The target is a bacterial polymer-forming cytoskeletal protein.

Target sequence: MFQRRTDPFDLPSGGHEITVVLQKGCHLEGRLQFEGTARIDGSFKGEIFTPDILIIGDEAQVTGQVEADVVIISGHFSGDVYATQRVEIQAPAVVRGTIQTAILQIEEGAVFDGKTKMLGPLPGLPRQTKVN

Starting nanobody binder, numbered sequentially along its chain: QVQLVESGGGLVQAGGSLRLSCAASGYDVSDLSMGWFRQAPGKEREGVAAMSFTGYLTLYADSVKGRFTISRDKGKNTVYLQMDSLKPEDTATYYCAATAGSVKWSNFDHWGQGTQVTVSS

Predicted structure:
């Protein structure tokens, strides 16, 4: 069965604009909550929450808890990752801790050391999908 | 199949408090983003309070911030809305809602039958 999704990363437009950029060299501690996409290339300790996309770049070092719809990790992360749709661990990422998500993708060359809990299908709770 | 059943509505005087409960069956509330919506006669349904499946992310409508609190009891598989400092403008049918997606008002797509809250002046 397919999907003619526009590849490959087909999220609804709107609400996916980049809202936060933490550039290399920045060091923050605390709680960051926002709508939209964040890209983290610096150091962060604490909590990051968005209903959209979180990108942890290959030079980033993040410790703590993150929650998003999609989390993409190429850098260093230690702690808990929660994603309602998917987590992507891309080389050369090093991820330690716990991942809870519906889909987990780990690229060859990435390191994941920890535990996972996969969110199961949710019968009787369809998304807004027409047909099909 | 998830079923959501609201309770705790009723008549209350302005300035009073009320706690709504939403019992879920068929699925664990800690695997869903849960929320409360309301609809007054002649108005569109609006989001009131919501909580992500981890509990780490909450949303509140501006009109209820500081007065309403969403919470849950995993052991009872129940989500609550504590409503304090109630105003006549809070009069509405309140609906429990759920989504498998992230906590955004637009993602909620499963609903209970609603419970009436009436705030008298």
């Amino acid at each position: 069965m397919f999907q003619r999704r526009t590849d490959p990363f087909d999220l609804p437009s709107g609400g996916h604009e980049i809202t936060v950029v933490l550039q290399k060299g920045c060091h923050l501690e605390g709680r960051l909550q926002f709508e939209g996409t964040a890209r983290i290339d610096g150091s962060f300790k604490g909590e990051i929450f968005t209903p959209d996309i979180l990108i942890i770049g290959d030079e980033a070092q993040v410790t703590g808890q993150v929650e998003a719809d999609v989390v993409i990790i190429s850098g260093h992360f230690s702690g808990d990752v929660y994603a309602t749709q998917r987590v992507e661990i891309q080389a050369p990422a090093v991820v330690r801790g716990t991942i809870q998500t519906a889909i987990l993708q780990i690229e060859e060359g990435a390191v994941f050391d920890g535990k996972t809990k996969m969110l199961g299908p949710l019968p009787g709770l369809p998304r807004q999908t027409k047909v099909n | 199949q998830v079923q959501l059943v609201e309770s705790g509505g009723g008549l209350v005087q302005a300035g009073g408090s009320l706690r709504l409960s939403c019992a879920a069956s068929g699925y664990d509330v800690s695997d869903l983003s849960m929320g409360w919506f309301r609809q007054a006669p002649g108005k569109e349904r609006e989001g009131v309070a919501a909580m992500s499946f981890t509990g780490y992310l909450t949303l509140y409508a501006d009109s209820v911030k500081g007065r309403f609190t969403i919470s849950r009891d995993k052991g009872k598989n129940t989500v609550y809305l504590q409503m304090d400092s109630l105003k006549p403008e809070d009069t509405a049918t309140y609906y429990c809602a759920a989504t498998a997606g992230s906590v955004k008002w637009s993602n909620f797509d499963h609903w209970g039958q609603g419970t009436q809250v009436t705030v008298s002046s």

All structures and binding effects described here are computer predictions, not laboratory measurements.

## Candidate 1

Q: Does mutating the binder's phenylalanine 53 to isoleucine tighten its hold on the target?

A: Seemingly not; its predicted grip loosens sharply. In CDR2, Phe53 rests against the target's Tyr82, Thr84, Gln100 and Leu119. With isoleucine, no reliable binding arrangement emerges, perhaps because a branched side chain fits poorly where a flat ring lay.

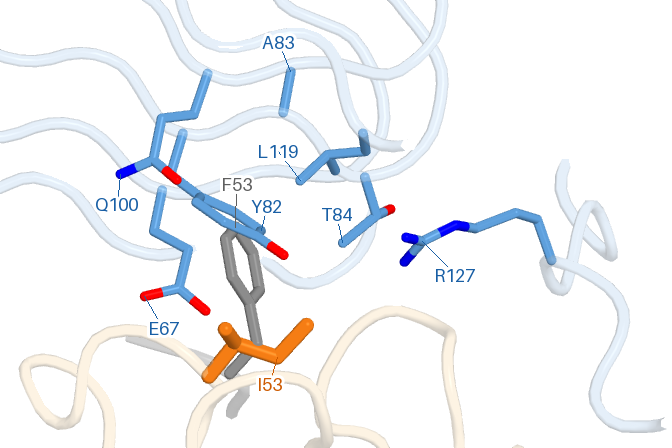
Phenylalanine 53 to isoleucine near target Tyr82, Thr84 and Leu119, with the old side chain gray, the new orange and target residues blue. Throughout, dashed lines are the polar contacts of just the one model drawn; the description keeps to bonds found in a majority of the models.

## Candidate 2

Q: With tyrosine 56 to valine, lysine 104 to asparagine and aspartate 109 to tyrosine, does the binder bind more tightly than the current lead, still the starting design?

A: No, far less tightly, by prediction. In the lead, CDR2's Tyr56 lies against the target's Phe49, Gln65 and Tyr82. In CDR3, Lys104 forms a salt bridge with target Asp52, while Asp109 only grazes the target. The variant cannot be placed with confidence, and no single mutation can be blamed.

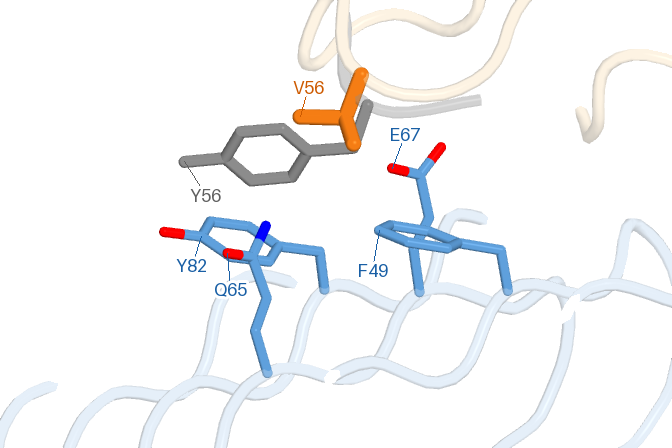
Tyrosine 56 to valine near target Phe49, Gln65 and Tyr82.

## Candidate 3

Q: How is binding affected by serine 102 to lysine?

A: It isn't, really, in the prediction, so the lead stays. CDR3's Ser102 hydrogen-bonds to the backbone of target Pro51. Lysine instead forms a salt bridge with target Asp52 and leans on Asp69. One polar link plausibly makes up for the other.

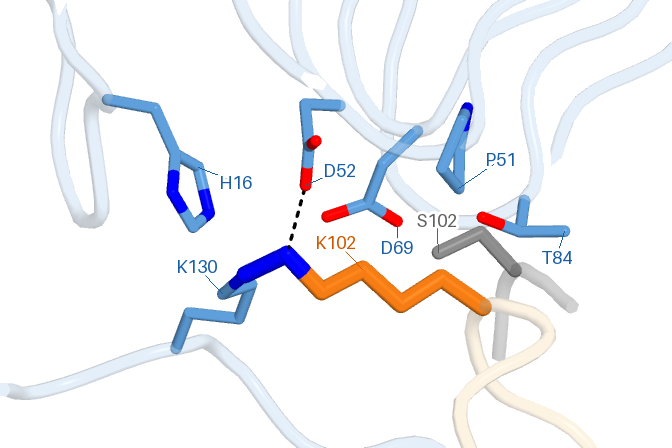
Serine 102 to lysine near target Pro51, Asp52 and Asp69.

## Candidate 4

Q: Does phenylalanine 53 to methionine hurt or help binding?

A: It hurts predicted binding. Methionine keeps the contact with target Tyr82 but loses Thr84, Gln100 and Leu119, and the binder's Tyr56 slips off Tyr82. A slender, flexible chain apparently covers this patch less well than the ring.

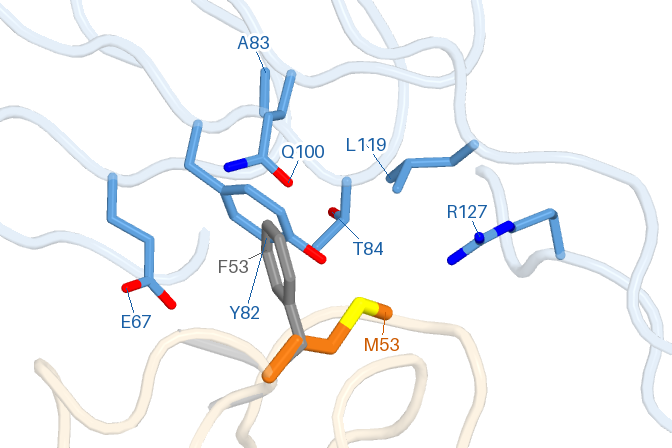
Phenylalanine 53 to methionine near target Tyr82, Thr84 and Leu119.

## Candidate 5

Q: Is tyrosine 27 to aspartate worth synthesizing for tighter binding?

A: No, it is predicted to bind much worse. CDR1's Tyr27 sits against Leu122 in a target loop, and the variant finds no convincing pose. A short, charged side chain is probably a poor partner for that leucine.

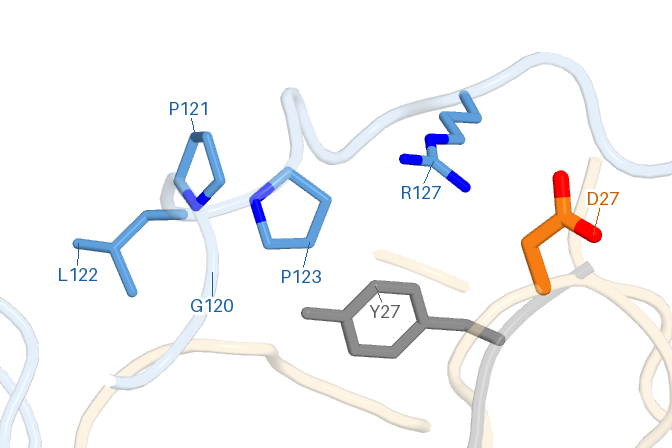
Tyrosine 27 to aspartate near target Leu122 and Pro123.

## Candidate 6

Q: Which way does affinity move with serine 52 to threonine, tyrosine 56 to threonine and threonine 99 to glutamate?

A: Steeply downward, in the model. The lead's Ser52 hydrogen-bonds to target Glu67, Tyr56 covers the strand surface nearby, and Thr99 in CDR3 has no lasting target contact. Disturbing CDR2 twice may be costly, but the variant's pose is too uncertain to tell.

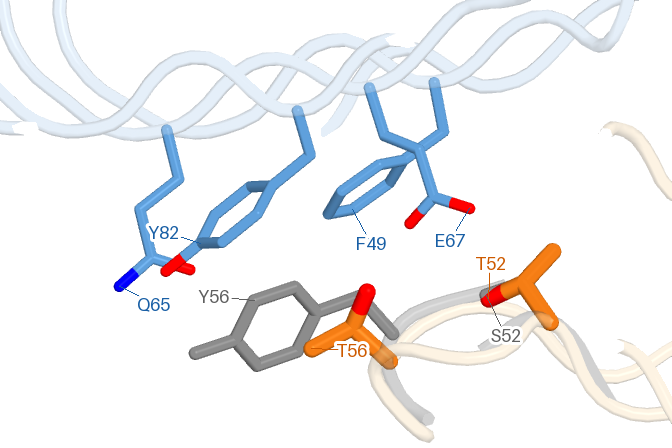
Tyrosine 56 to threonine and serine 52 to threonine, laid onto the earlier design's pose near target Phe49, Glu67 and Tyr82.

## Candidate 7

Q: Does serine 102 to valine give a firmer hold?

A: Seemingly not; the computed grip weakens greatly, and no dependable pose remains. Valine lacks the hydroxyl to bond with target Pro51's backbone and, unlike lysine, offers no polar substitute. Its branching may also crowd the site.

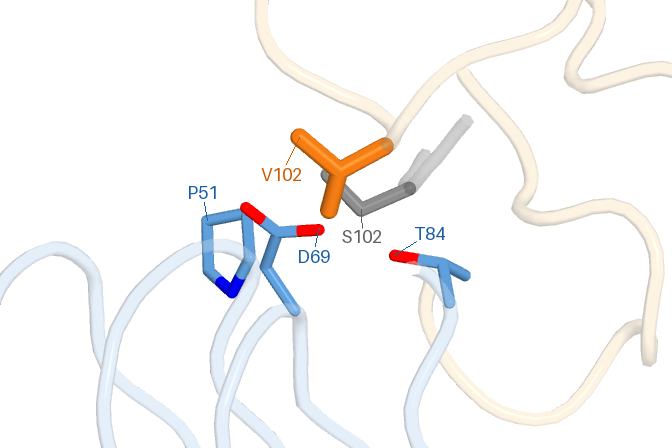
Serine 102 to valine near target Pro51, Asp69 and Thr84.

## Candidate 8

Q: Do tyrosine 27 to leucine and serine 102 to isoleucine make binding tighter than in the current lead?

A: No, predicted binding is far weaker, with no trustworthy pose. The mutations remove the ring against target Leu122 and the hydroxyl beside Pro51. Isoleucine may repeat valine's problem, so leucine at position 27 cannot be judged separately.

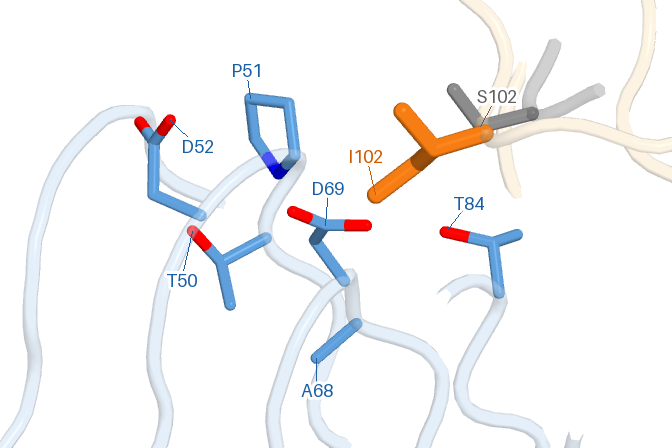
Serine 102 to isoleucine near target Pro51, Asp52 and Asp69.

## Candidate 9

Q: How does leucine 32 to isoleucine affect binding?

A: Positively, by prediction, and this becomes the current lead. CDR1's Leu32 touches the target's Leu122 and Leu125. Isoleucine keeps only Leu122, while the binder's Ala100 in CDR3 picks up Leu125. The new shape may let both loops settle better, though the contacts alone do not explain the gain.

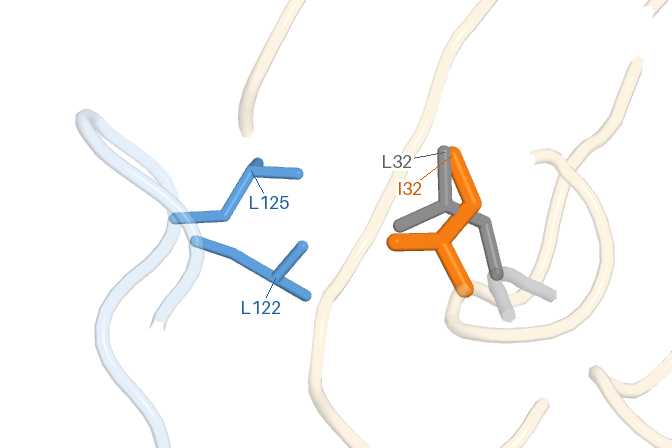
Leucine 32 to isoleucine near target Leu122 and Leu125.

## Candidate 10

Q: Do serine 30 to valine and alanine 100 to leucine hurt or help?

A: They hurt predicted binding badly. The lead's Ala100 nestles against target Leu125 and Arg127, bonding to the latter through its backbone, while CDR1's Ser30 just brushes target Gln100. Neither replacement keeps a steady contact, and the binder's Asp31 loses its backbone bond to Arg127. Leucine may be too large here, though it is not tested alone.

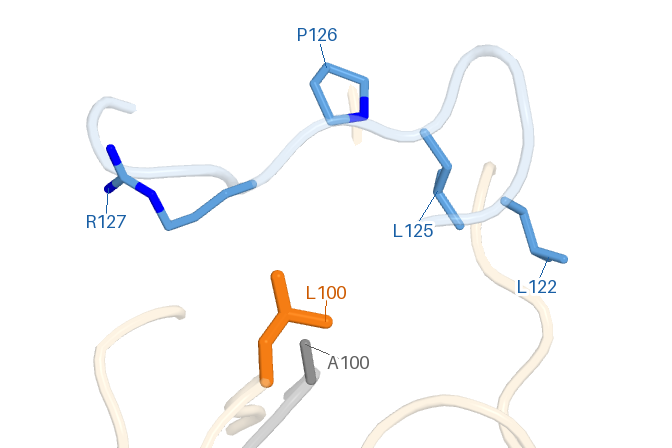
Alanine 100 to leucine near target Leu122, Leu125 and Arg127.

## Candidate 11

Q: Is phenylalanine 53 to serine worth making for tighter binding?

A: No, it is expected to bind worse. Serine trades the ring's broad packing for a hydrogen bond to target Tyr82, and the binder's Asp31 lets go of target Arg127. The binder's Leu57 gains contact with target Thr50 and Pro51, but that apparently falls short in this background.

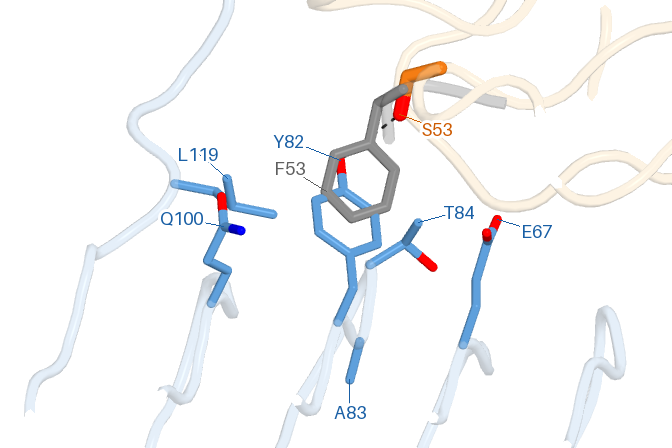
Phenylalanine 53 to serine near target Tyr82, Thr84 and Leu119.

## Candidate 12

Q: Where does affinity go with lysine 104 to tyrosine?

A: Far downward, as modelled, and the binder has no clear placement. Lys104 lies against target Pro51 and pairs with Asp52. Tyrosine's bulky ring may be unable to position a polar group for that aspartate.

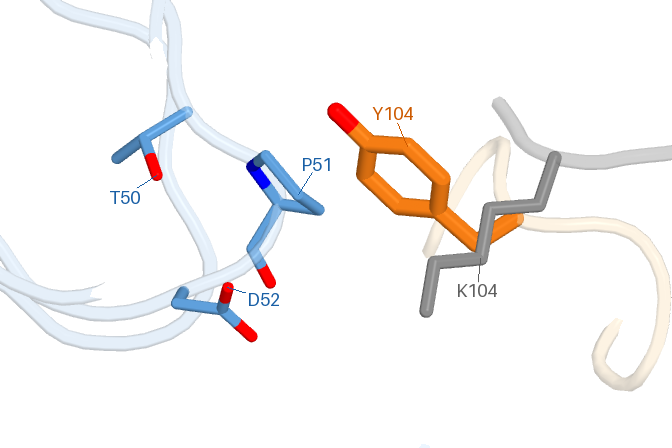
Lysine 104 to tyrosine near target Pro51 and Asp52.

## Candidate 13

Q: Do threonine 54 to histidine, threonine 58 to alanine and glycine 101 to tyrosine strengthen the hold?

A: Seemingly not; the predicted grip loosens. In CDR2, His54 keeps target Tyr82 but loses threonine's hydrogen bond to Glu67, and Ala58 gives up a faint touch on Gln33. In CDR3, Tyr101 reaches target Asp69, Gln85 and Arg127, where glycine made little contact, but Ser102 loses its bond to Pro51. The lost bonds may outweigh the added packing.

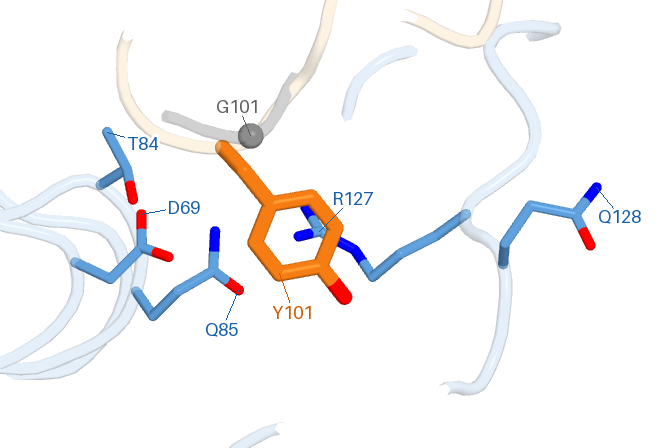
Glycine 101 to tyrosine near target Asp69, Gln85 and Arg127.

## Candidate 14

Q: With threonine 54 to aspartate, tyrosine 56 to alanine and glycine 101 to phenylalanine, is binding tighter than in the current lead?

A: No, it is computed to be much weaker, and the pose is unresolved. Aspartate would put a negative charge where Thr54 bonds to target Glu67, alanine would uncover Phe49, and phenylalanine adds bulk near Thr84. Any of these could contribute.

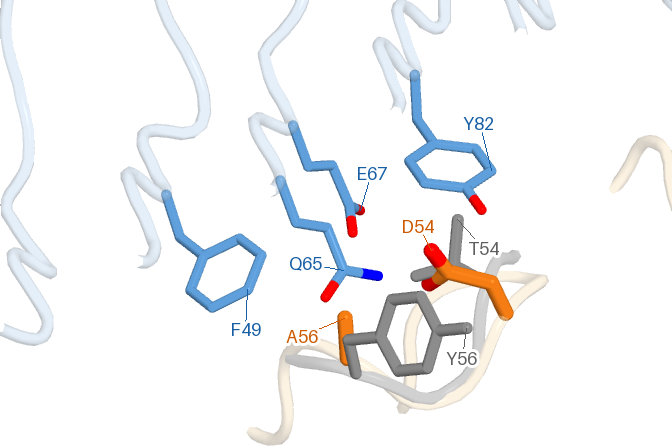
Tyrosine 56 to alanine and threonine 54 to aspartate, laid onto the earlier design's pose near target Phe49, Glu67 and Tyr82.

## Candidate 15

Q: How is binding affected by phenylalanine 53 to tyrosine and alanine 100 to phenylalanine?

A: Very negatively, in the prediction, with no credible pose. Both mutations enlarge side chains already in contact, one against target Tyr82 and Leu119, the other against Leu125 and Arg127. Crowding at either site is plausible.

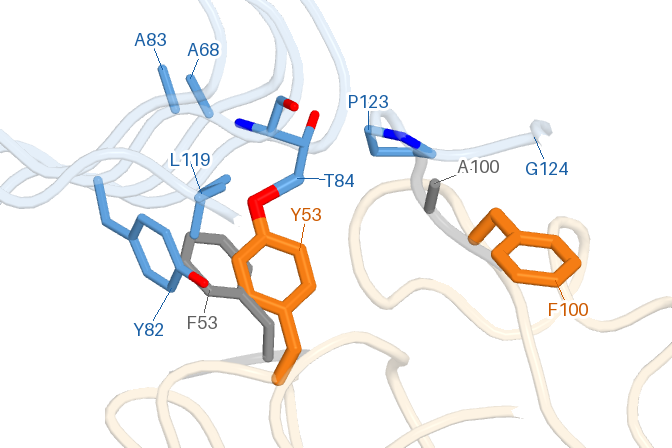
Phenylalanine 53 to tyrosine and alanine 100 to phenylalanine near target Tyr82, Leu119 and Pro123.

## Candidate 16

Q: Do valine 103 to proline and aspartate 109 to asparagine hurt or help?

A: They help predicted binding, and both join Ile32 in the current lead. Pro103, like valine, only skims target Pro51, while Asn109 extends a light touch on Leu125 to Pro126 and Gln128. The binder's Leu57 gains target Thr50 and Pro51, though Asp31 loses its bond to Arg127. Proline may stiffen CDR3, but these modest changes do not show which mutation matters.

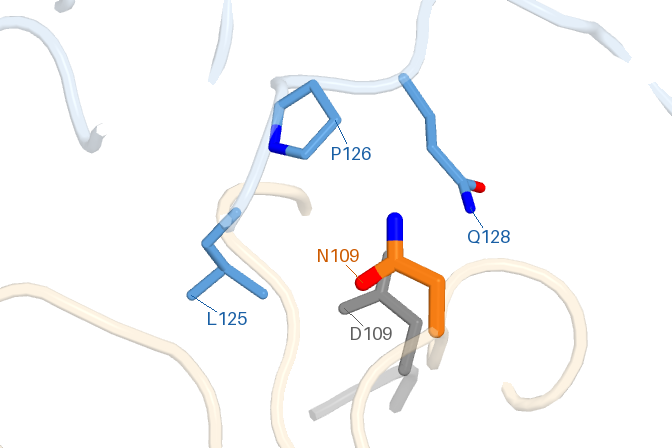
Aspartate 109 to asparagine near target Leu125, Pro126 and Gln128.

## Candidate 17

Q: Is a variant with alanine 100 to valine and serine 102 to glycine worth synthesizing?

A: No, it is predicted to bind far worse. Val100 adds contact with target Leu122 but loses the backbone bond to Arg127. Gly102 makes backbone bonds to target Asp69 and Thr84, yet loses serine's bond to Pro51. Those losses, or a floppier CDR3, may be responsible.

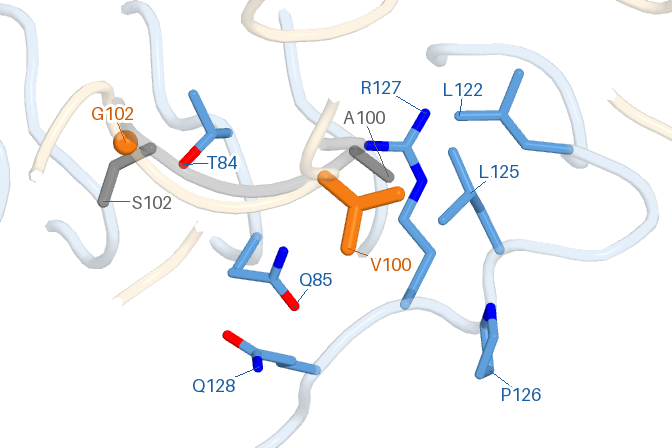
Alanine 100 to valine and serine 102 to glycine near target Thr84, Leu125 and Arg127.

## Candidate 18

Q: Which way does affinity move with phenylalanine 53 to serine, tyrosine 56 to leucine and lysine 104 to asparagine?

A: Upward, by prediction, and all three are carried forward. Ser53 swaps ring packing for a hydrogen bond to target Tyr82. Leu56 keeps target Phe49 and the backbone bond to Arg31 but leaves Gln65 and Tyr82. Asn104 replaces the salt bridge to Asp52 with a hydrogen bond. Meanwhile the binder's Leu59 and Pro103 close onto target Pro51, so smaller side chains may permit a snugger fit. Since Ser53 alone lowered predicted binding in an earlier lead, context evidently matters.

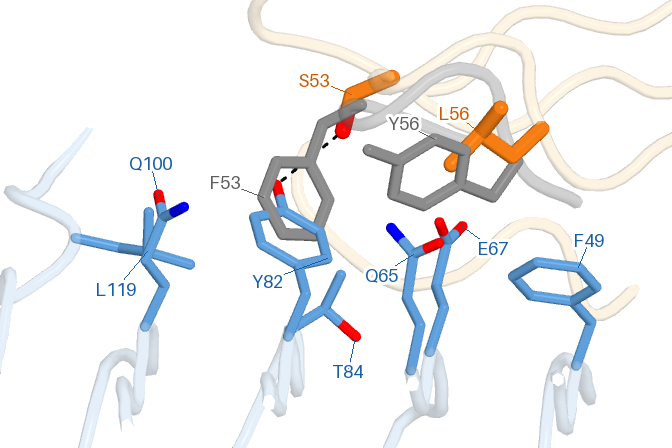
Tyrosine 56 to leucine and phenylalanine 53 to serine near target Phe49, Glu67 and Tyr82.

## What the target wants

Candidate 18 is the best overall, with a confidently modelled interface and far better predicted binding than the start. It carries Ile32, Ser53, Leu56, Pro103, Asn104 and Asn109.

Final sequence: QVQLVESGGGLVQAGGSLRLSCAASGYDVSDISMGWFRQAPGKEREGVAAMSSTGLLTLYADSVKGRFTISRDKGKNTVYLQMDSLKPEDTATYYCAATAGSPNWSNFNHWGQGTQVTVSS

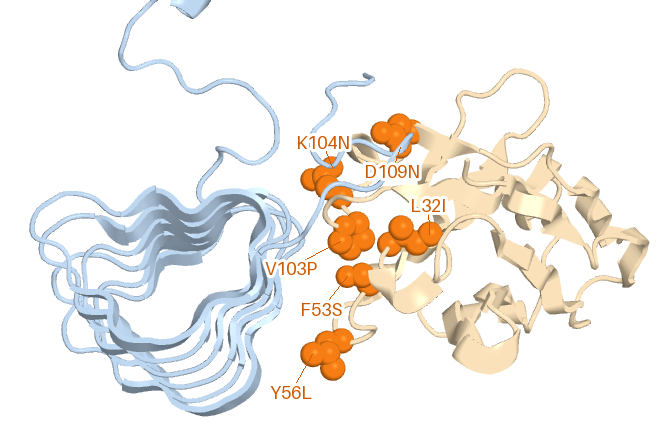
The whole final complex, with the target pale blue, the binder pale orange and side chains that differ from the start as orange spheres.

On the target's strands, the predictions favor small hydroxyl side chains at binder positions 52 and 54 to bond with Glu67, and a sizeable hydrophobic one at 56 against Phe49. Position 53, facing Tyr82, suits phenylalanine, or serine in the company of Leu56 and Asn104.

Around the target's Pro51 and Asp52, they favor nonpolar packing from binder Leu57, Leu59 and Pro103, with hydrogen-bond donors at 102 and 104. Against the target loop from Leu122 to Arg127, they favor binder Tyr27, Ile32 and a small Ala100.

They disfavor aspartate at binder position 27, isoleucine or methionine at 53, branched nonpolar residues at 102 and tyrosine at 104. Enlarging position 100, replacing Thr54, or putting valine, threonine or alanine at 56 also looks risky, though those mutations appear only in combinations.